Mutations in a minibinder against linear gramicidin dehydrogenase LgrE

The target is linear gramicidin dehydrogenase LgrE from Oligella.

Target sequence: MYFPWKQFSAKNLRIHAIEYPGHGSRIQEALLSSPVELIEDIANNIIKHHQPNEHIALFGHSLGGGLVPYIAEKLQSLKPELSICLLIISGRGAFATSNSIADAQQINNDASLLHFLEKYEGIPNALLNHQEALDFFLPIIRNDVLLNSSLLSFTTKPKSTDIPLLVFAGRQDKNTSNQNLEAWHICSHQWLGVFFFEGGHFYLNEPSNIHAILSLIKKHLGSYQPTSNEHSI

Starting binder sequence: YSDSPIRILEIPYQSFEKILLGMLEAIDLMKANPGIPQSEQDEVMNFYRRFIGGQAISEEELDYFFELLEKIRQ

Modelled complex:
Amino acid sequence: MYFPWKQFSAKNLRIHAIEYPGHGSRIQEALLSSPVELIEDIANNIIKHHQPNEHIALFGHSLGGGLVPYIAEKLQSLKPELSICLLIISGRGAFATSNSIADAQQINNDASLLHFLEKYEGIPNALLNHQEALDFFLPIIRNDVLLNSSLLSFTTKPKSTDIPLLVFAGRQDKNTSNQNLEAWHICSHQWLGVFFFEGGHFYLNEPSNIHAILSLIKKHLGSYQPTSNEHSI
Amino acid sequence: YSDSPIRILEIPYQSFEKILLGMLEAIDLMKANPGIPQSEQDEVMNFYRRFIGGQAISEEELDYFFELLEKIRQ
């Protein structure tokens, strides 16, 4: 399964993974190296495929987690009537650390990129065991790591939102700390807190975690109270 | 809104990684379970070779692949 949680969709709840340029069905498009361009591409894609009366929850892991607040802000700017009912940030702290930015600058060849990825558990062991797949994937990973470094250099966070914000992380994820995860509270007036699951950076791919993660998401979707603020002047 | 549809949109770190990881998992499951039908194994290898060869795979084809992976997991 592309999104390992898709099998848990229900009649009124669907799970869909957004595809970036140069990925999946878009493999023939050029990779985007600008966070601004990527945010715009994702927001426009969401608007293009949005169904009337549909509520959207945004879930982002790692780089995708860092994009979530910016995508939400862009969506609200482009289509204020769009209902965004939950934001979920996974496996990523709110602020850059010296390890995050400095280590990203060390990835100028395959060997240094692999060293970075192994050191910070940024690559699943399954991929390391399949050399042909690794060789294909490394240029894409390098672009994603450079995107993340560019995103971390942003000096301005999006305005605090009224959309509920939930944060997940792996308990053994070396790339996050409780302090940096909790710092996301400044991005939402409806802070739901940080929740940990057993595992490292890819905790969300562990079958033993999937039911617990989805149960927690469904719990917060069930308590969603749609904002009435869209009636502003 | 109680009956209104909700879509969870995943903004992946490495969207390409998740597709590839699914294909690699299917390959590893096929190695570990000789009872998996050869036709399913052939489909997995066809998806994998197309993917790492840089061939476009449609969203509908990816949906089919992930249904196949779920079947193989059983």

Nothing here is measured in a lab: the structures are computed, and each outcome reflects how a prediction model rates the interface.

1. What happens when the starting binder takes Tyr48Thr and Glu59Tyr? Tyr48, in its second helix, only grazes target Glu132 and Ala133, while Glu59, in its third, grazes target His16 and Ser25. Prediction: The variant is far less likely to bind, by the model, which cannot place it reliably. Such light contacts do not explain the loss, though either residue might support the binder's own fold. The starting design remains the current lead.

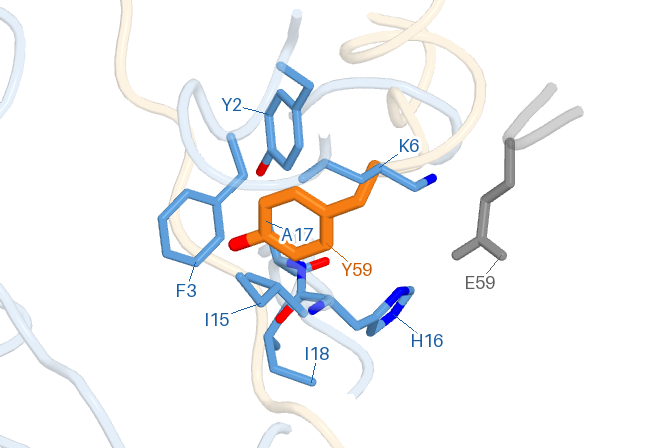
Glu59Tyr, overlaid on the earlier pose near target Lys6 and His16, with the old side chain gray, the new one orange and target residues blue. Dashes in these pictures mark polar contacts in a single prediction; some don't hold up in repeat predictions, and the text doesn't count them.

2. How do Ile6Ser and Leu21Pro affect the binder? Ile6, in its strand, forms backbone hydrogen bonds with target Asn12 and Arg14 and rests against Leu13, His55 and Leu221. Binder Leu21, in the first helix, touches target Pro124. Prediction: The pair ranks about level with the current lead and is not kept. The binder shifts, with Ser6 bonding to the backbone of target His55 and Pro21 still meeting target Pro124. Binder Arg7 loses its salt bridge to target Glu54 but picks up Arg14 and Leu221, which may compensate.

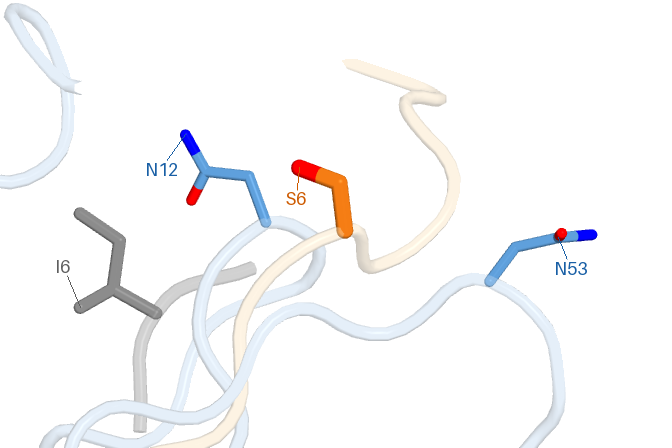
Ile6Ser near target Asn12 and Asn53, with the old binder overlaid on the new pose.

3. What follows from Phe51Val and Ile57Thr? Binder Phe51, in the second helix, brushes target Gly24 and Phe136, and binder Ile57, in a loop, brushes target Gly24 and Ser25. Prediction: Expected affinity hardly moves, and the current lead stays. Val51 lightly touches target Phe136 and Phe137, while Thr57 keeps the same neighbors. Both original side chains probably contribute little at this stage.

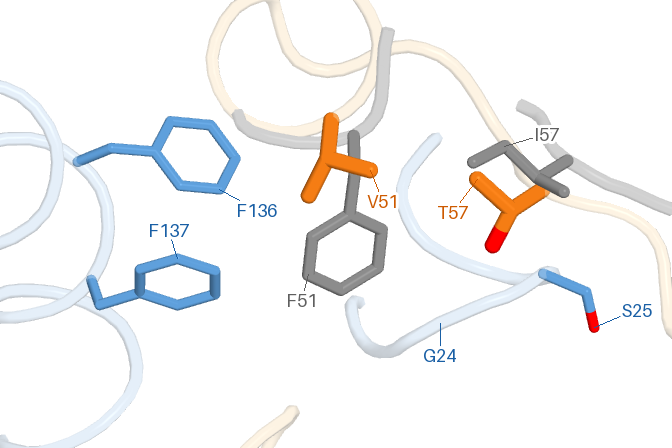
Phe51Val and Ile57Thr beside target Gly24, Ser25, Phe136 and Phe137.

4. Where do Arg7Lys and Glu17Leu leave the design? Arg7, in the binder's strand, forms a salt bridge with target Glu54 and backbone bonds with His55 and Ala57. Binder Glu17, in the first helix, lies against target Phe202. Prediction: These mutations are expected to enhance affinity, and both enter the current lead. Lys7 preserves the bridge and backbone bonds and adds target His16, while Leu17 still meets target Phe202. Nearby, binder Tyr13 and Gln14 reach target Glu121 and Ile141, respectively. Leucine plausibly suits an aromatic neighbor better than a carboxylate does, but this step cannot divide the credit.

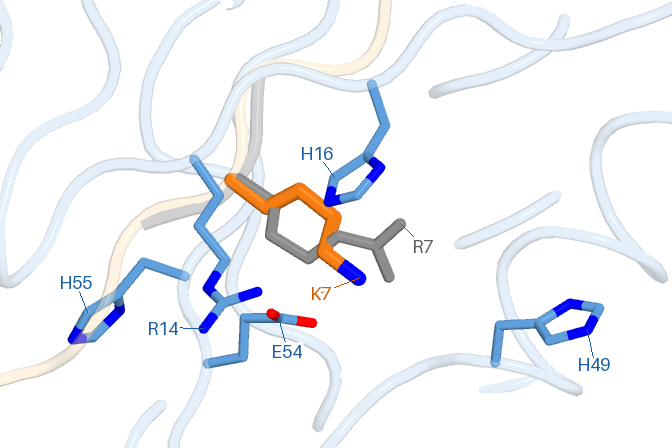
Arg7Lys among target Arg14, His16, His49, Glu54 and His55.

5. What is the effect of Pro5Tyr with Tyr48Ile? In the current lead, Pro5 sits just before the strand, touching target Asn53 and bonding to the backbone of His55. Binder Tyr48 skims target Ala133. Prediction: The variant ranks far lower and is set aside. In a shifted pose, Tyr5 makes only glancing contacts and Ile48 has no consistent partner. Binder Ile6 loses its bond to target Asn12, and binder Lys7 its bridge to target Glu54. Both steps replacing Tyr48 fare badly, suggesting that its ring matters, although neither isolates it.

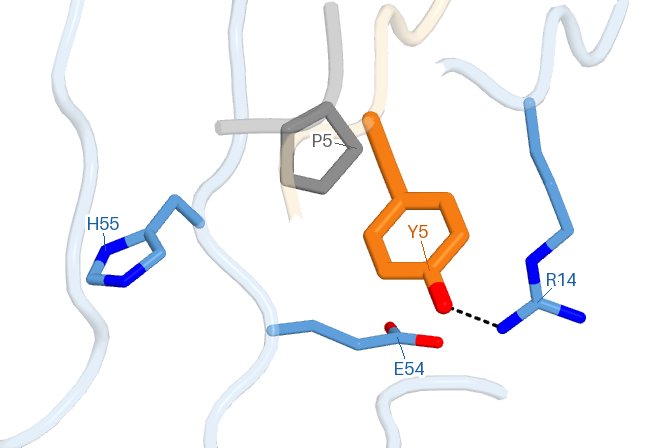
Pro5Tyr near target Arg14, Glu54 and His55, with the old binder overlaid on the new pose.

6. What does Ser2Ala do on its own? Ser2, in the binder's opening loop, makes only faint contact with target Asn12. Prediction: The two designs come out about even, so serine stays. Ala2 is just as loosely associated with target Asn12, suggesting that the hydroxyl adds little. A new hydrogen bond from the backbone of binder Gly54 to target Gln28 brings no evident benefit.

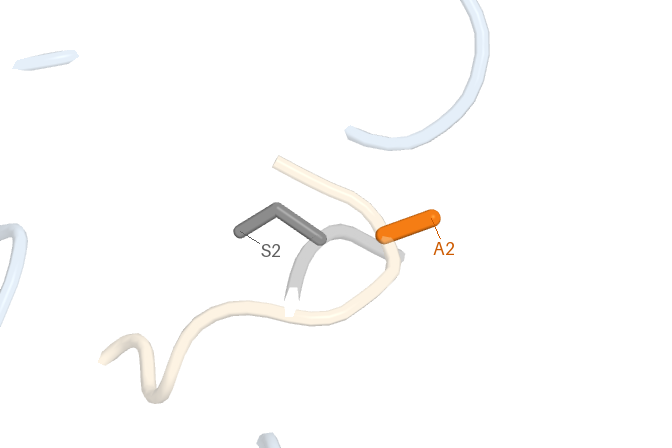
Ser2Ala, with no target residue near enough to be drawn.

7. How does the binder respond to Pro5Glu? The mutation puts a negative charge where proline touches target Asn53 and pairs with the backbone of His55. Prediction: It is about as likely to bind as before, by the model, and the current lead is unchanged. Glu5 retains the backbone bond but gives up the packing. Binder Ile11 loses its bond to target His61, while binder Leu17 and Ile52 gain target Phe137 and Phe136, respectively, so the changes may cancel.

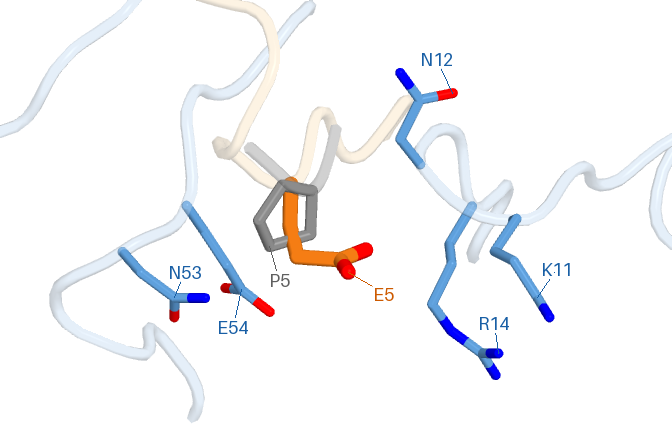
Pro5Glu near target Asn12, Arg14, Asn53 and Glu54.

8. What comes of Leu9Tyr and Ile52Trp? Leu9, midway along the binder's strand, nestles among target His16, Ile18, Ile46, Ile56 and Leu58, with backbone bonds to Ala57 and Phe59. Binder Ile52, in the second helix, contacts target Ala133. Prediction: This is expected to be a much weaker binder, and neither mutation is retained. No dependable bound arrangement emerges. A larger, more polar tyrosine may fit poorly in the mostly aliphatic pocket, though the bulky tryptophan could also be responsible.

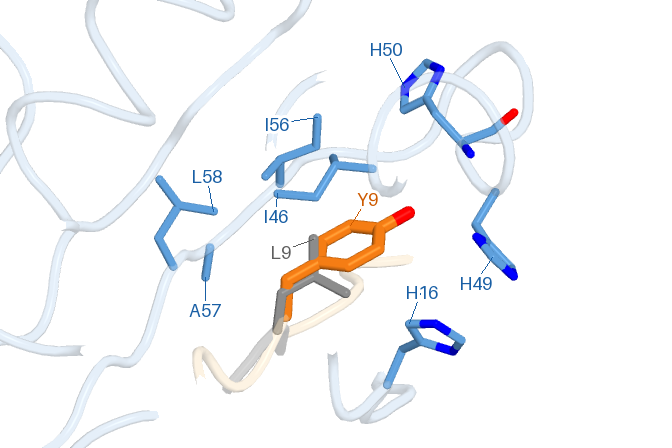
Leu9Tyr among target His16, Ile46, Ile56 and Leu58.

9. How does Pro5Lys compare with the current lead? A positive side chain now replaces the binder proline that contacts target Asn53 and His55. Prediction: The ranking is essentially unchanged, and proline stays. Lys5 keeps the backbone bond to target His55, and binder Ser4 adds a hydrogen bond to the same residue. Both charges are tolerated with the backbone bond intact, whereas the Tyr5 variant lacks it, so that bond may matter more than the proline ring.

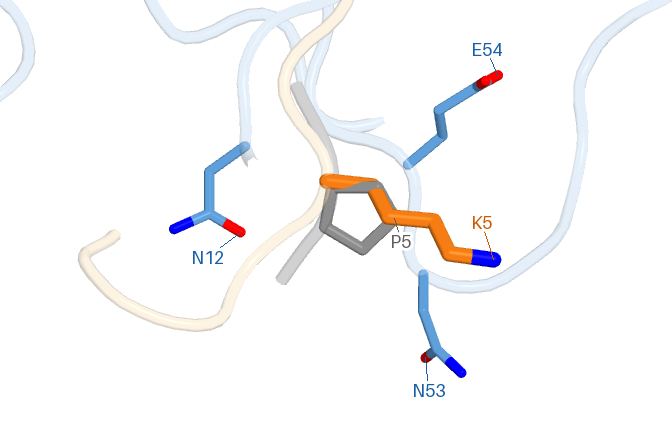
Pro5Lys beside target Asn12, Asn53 and Glu54.

10. What results from Ser4Asp and Leu9Pro? Binder Ser4, in the opening loop, grazes target Asn12, Asn53 and His55. Binder Leu9 fills the pocket around target Ile46 and Leu58 and bonds to Ala57 and Phe59. Prediction: The pair is expected to reduce affinity sharply and is dropped. The model finds no convincing placement. Proline lacks the amide hydrogen used in strand pairing and cannot fill space as leucine does. Together with step 8, this points to a need for a well-fitting residue at position 9, although both steps include a second mutation.

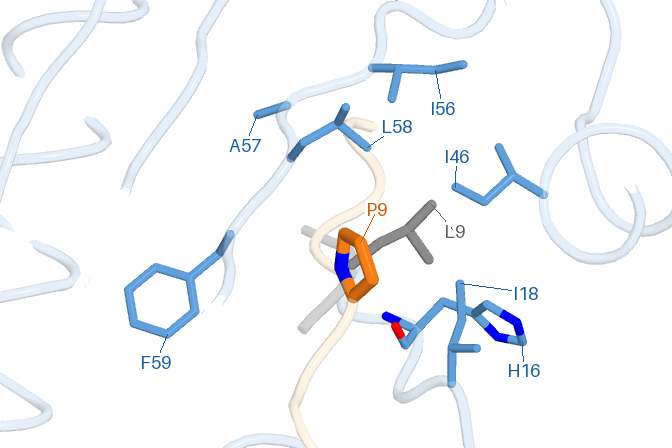
Leu9Pro among target Ile18, Ile46, Ala57, Leu58 and Phe59.

11. How do Tyr1Ser and Lys18Arg fare? Tyr1, at the binder's tip, brushes target Leu13, and Lys18, in its first helix, leans on target Pro4 and Asn205. Prediction: Modelled affinity is much the same, leaving the current lead in place. Ser1 skims target His55, while Arg18 touches target Met1 and hydrogen-bonds to Asn205. Exchanging one long, positive side chain for another probably disturbs little.

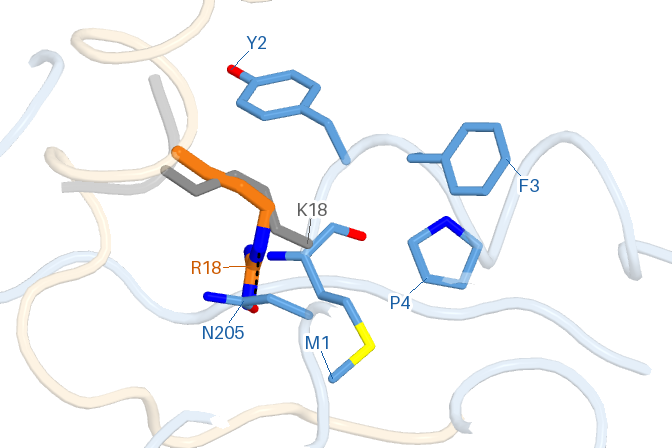
Lys18Arg near target Met1, Tyr2, Pro4 and Asn205.

12. What happens with Glu10Lys and Ile11Pro, at the end of the binder's strand? Glu10 pairs with the backbone of target His16 and Ile18 and touches Ala17. Binder Ile11 pairs with target Phe59 and His61 and contacts Tyr20, Leu58, Gly64 and Ile71. Prediction: The variant roughly ties with the current lead and is not adopted. Lys10 keeps the bond to target Ile18 and meets Phe3, but Pro11 holds no steady contact. Binder Ile8 gains target Phe59. The contacts do not readily explain why so much can be lost without a penalty.

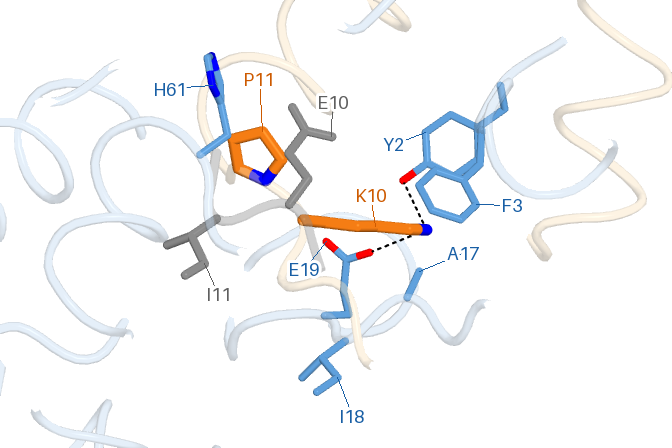
Ile11Pro and Glu10Lys near target Phe3, Ile18 and His61, with the old binder overlaid on the new pose.

13. What does Gly54Lys change? Gly54, in the loop after the binder's second helix, lies just within reach of target Ile27, Gln28 and Phe136. Prediction: The variant comes out ahead and becomes the current lead. Lys54 settles against target Ile27 and Phe136, probably using its hydrocarbon stem to cover surface that glycine cannot. Elsewhere, binder Gln14 gains a hydrogen bond to target Glu121, and target Phe137 trades binder Leu20 and Phe51 for Leu17. Here the gain belongs to a single mutation.

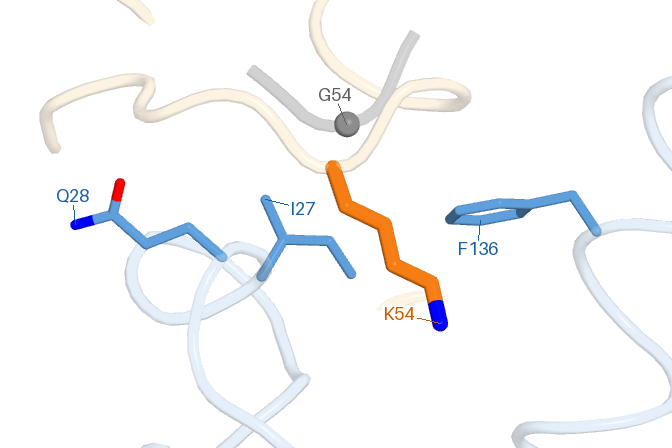
Gly54Lys beside target Ile27, Gln28 and Phe136.

14. How does the design respond to Tyr13Asp and Phe16Thr? Binder Tyr13, in the loop after the strand, contacts target His61, Ser62, Leu63, Ile141, Asp144 and Phe202 and hydrogen-bonds to Glu121. Binder Phe16, in the first helix, rests on target His23, Phe137, Ile140 and Ile141. Prediction: A stronger binder is expected, and both mutations join the current lead. Asp13 hydrogen-bonds to target Ser62 and still touches Leu63, though it sits near the like-charged Asp144. Thr16 hydrogen-bonds to target His23 and the backbone of Gly24. These polar bonds may outweigh the lost aromatic packing, but neither mutation is tested alone.

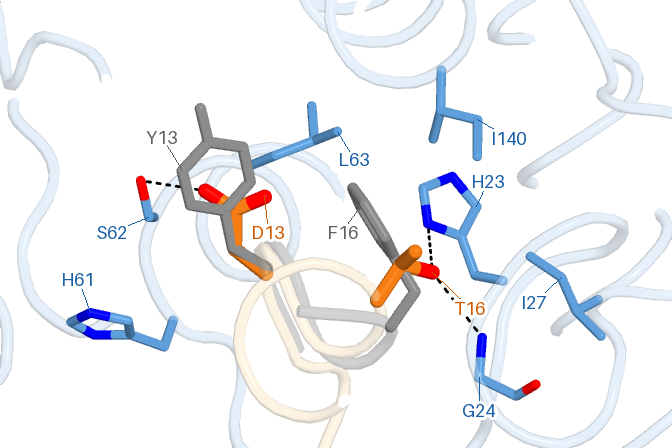
Tyr13Asp and Phe16Thr among target His23, Gly24, Ser62 and Leu63.

15. What is the effect of Tyr1Phe and Lys18Leu? Binder Tyr1 now lies against target His55, Cys85, Tyr224 and Gln225, and binder Lys18 hydrogen-bonds to the backbone of target Tyr2. Prediction: The variant ranks about the same and is not carried forward. Phe1 keeps its target neighbors except Gln225, while Leu18 loses the hydrogen bond and only grazes target Asn205. Neither the hydroxyl nor the positive charge appears essential.

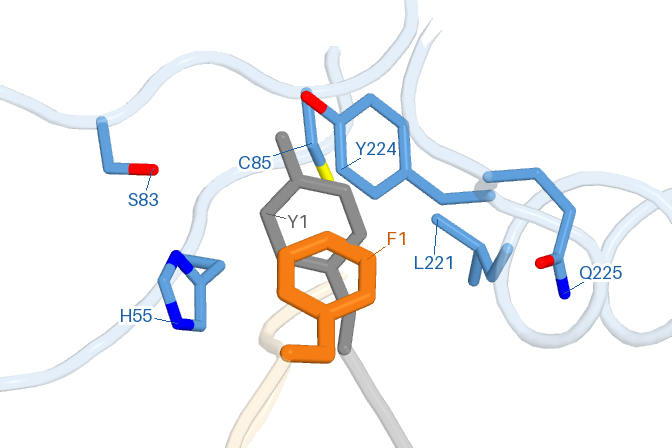
Tyr1Phe near target His55, Cys85, Tyr224 and Gln225.

The best design overall comes from step 14 and carries Arg7Lys, Tyr13Asp, Phe16Thr, Glu17Leu and Gly54Lys. It ranks far higher than the start in the prediction.

Final binder sequence: YSDSPIKILEIPDQSTLKILLGMLEAIDLMKANPGIPQSEQDEVMNFYRRFIGKQAISEEELDYFFELLEKIRQ

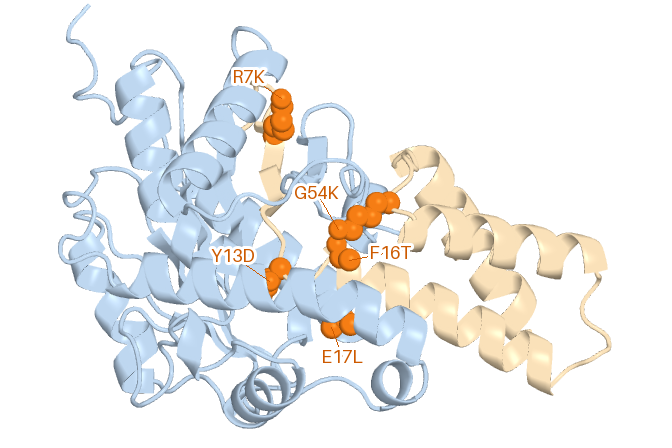
The whole final complex, with the target pale blue, the binder pale orange and side chains that differ from the start as orange spheres.

The predictions favor a binder whose strand, residues 6 to 11, pairs with target Asn12 to Ile18 on one side and His55 to His61 on the other. Along it, they favor leucine at position 9, in the pocket formed by target Ile18, Ile46, Ile56 and Leu58, and the best design keeps a positive residue at 7 beside target Glu54. Beyond the strand, small hydrogen-bonding side chains at binder 13 and 16 are favored as a pair, facing target Ser62 and His23.

In the best model, binder leucines 17, 20, 21 and 24, with Phe51 and Ile52, cover the nonpolar target surface around Pro124, Leu127, Ala133, Phe136 and Phe137. Lysine at binder 54 extends that cover over target Ile27 and Phe136. Salt bridges join binder Arg49 to target Glu132, and binder Glu59 and Asp63 to target Lys6.

Binder positions 1, 2 and 18 accept the substitutions tried without predicted gain, and position 5 accepts either charge. The predictions argue most consistently against putting tyrosine or proline at binder 9 and against replacing binder Tyr48. Those warnings rest on paired mutations, so the partners Ser4Asp, Pro5Tyr, Ile52Trp and Glu59Tyr also remain suspect.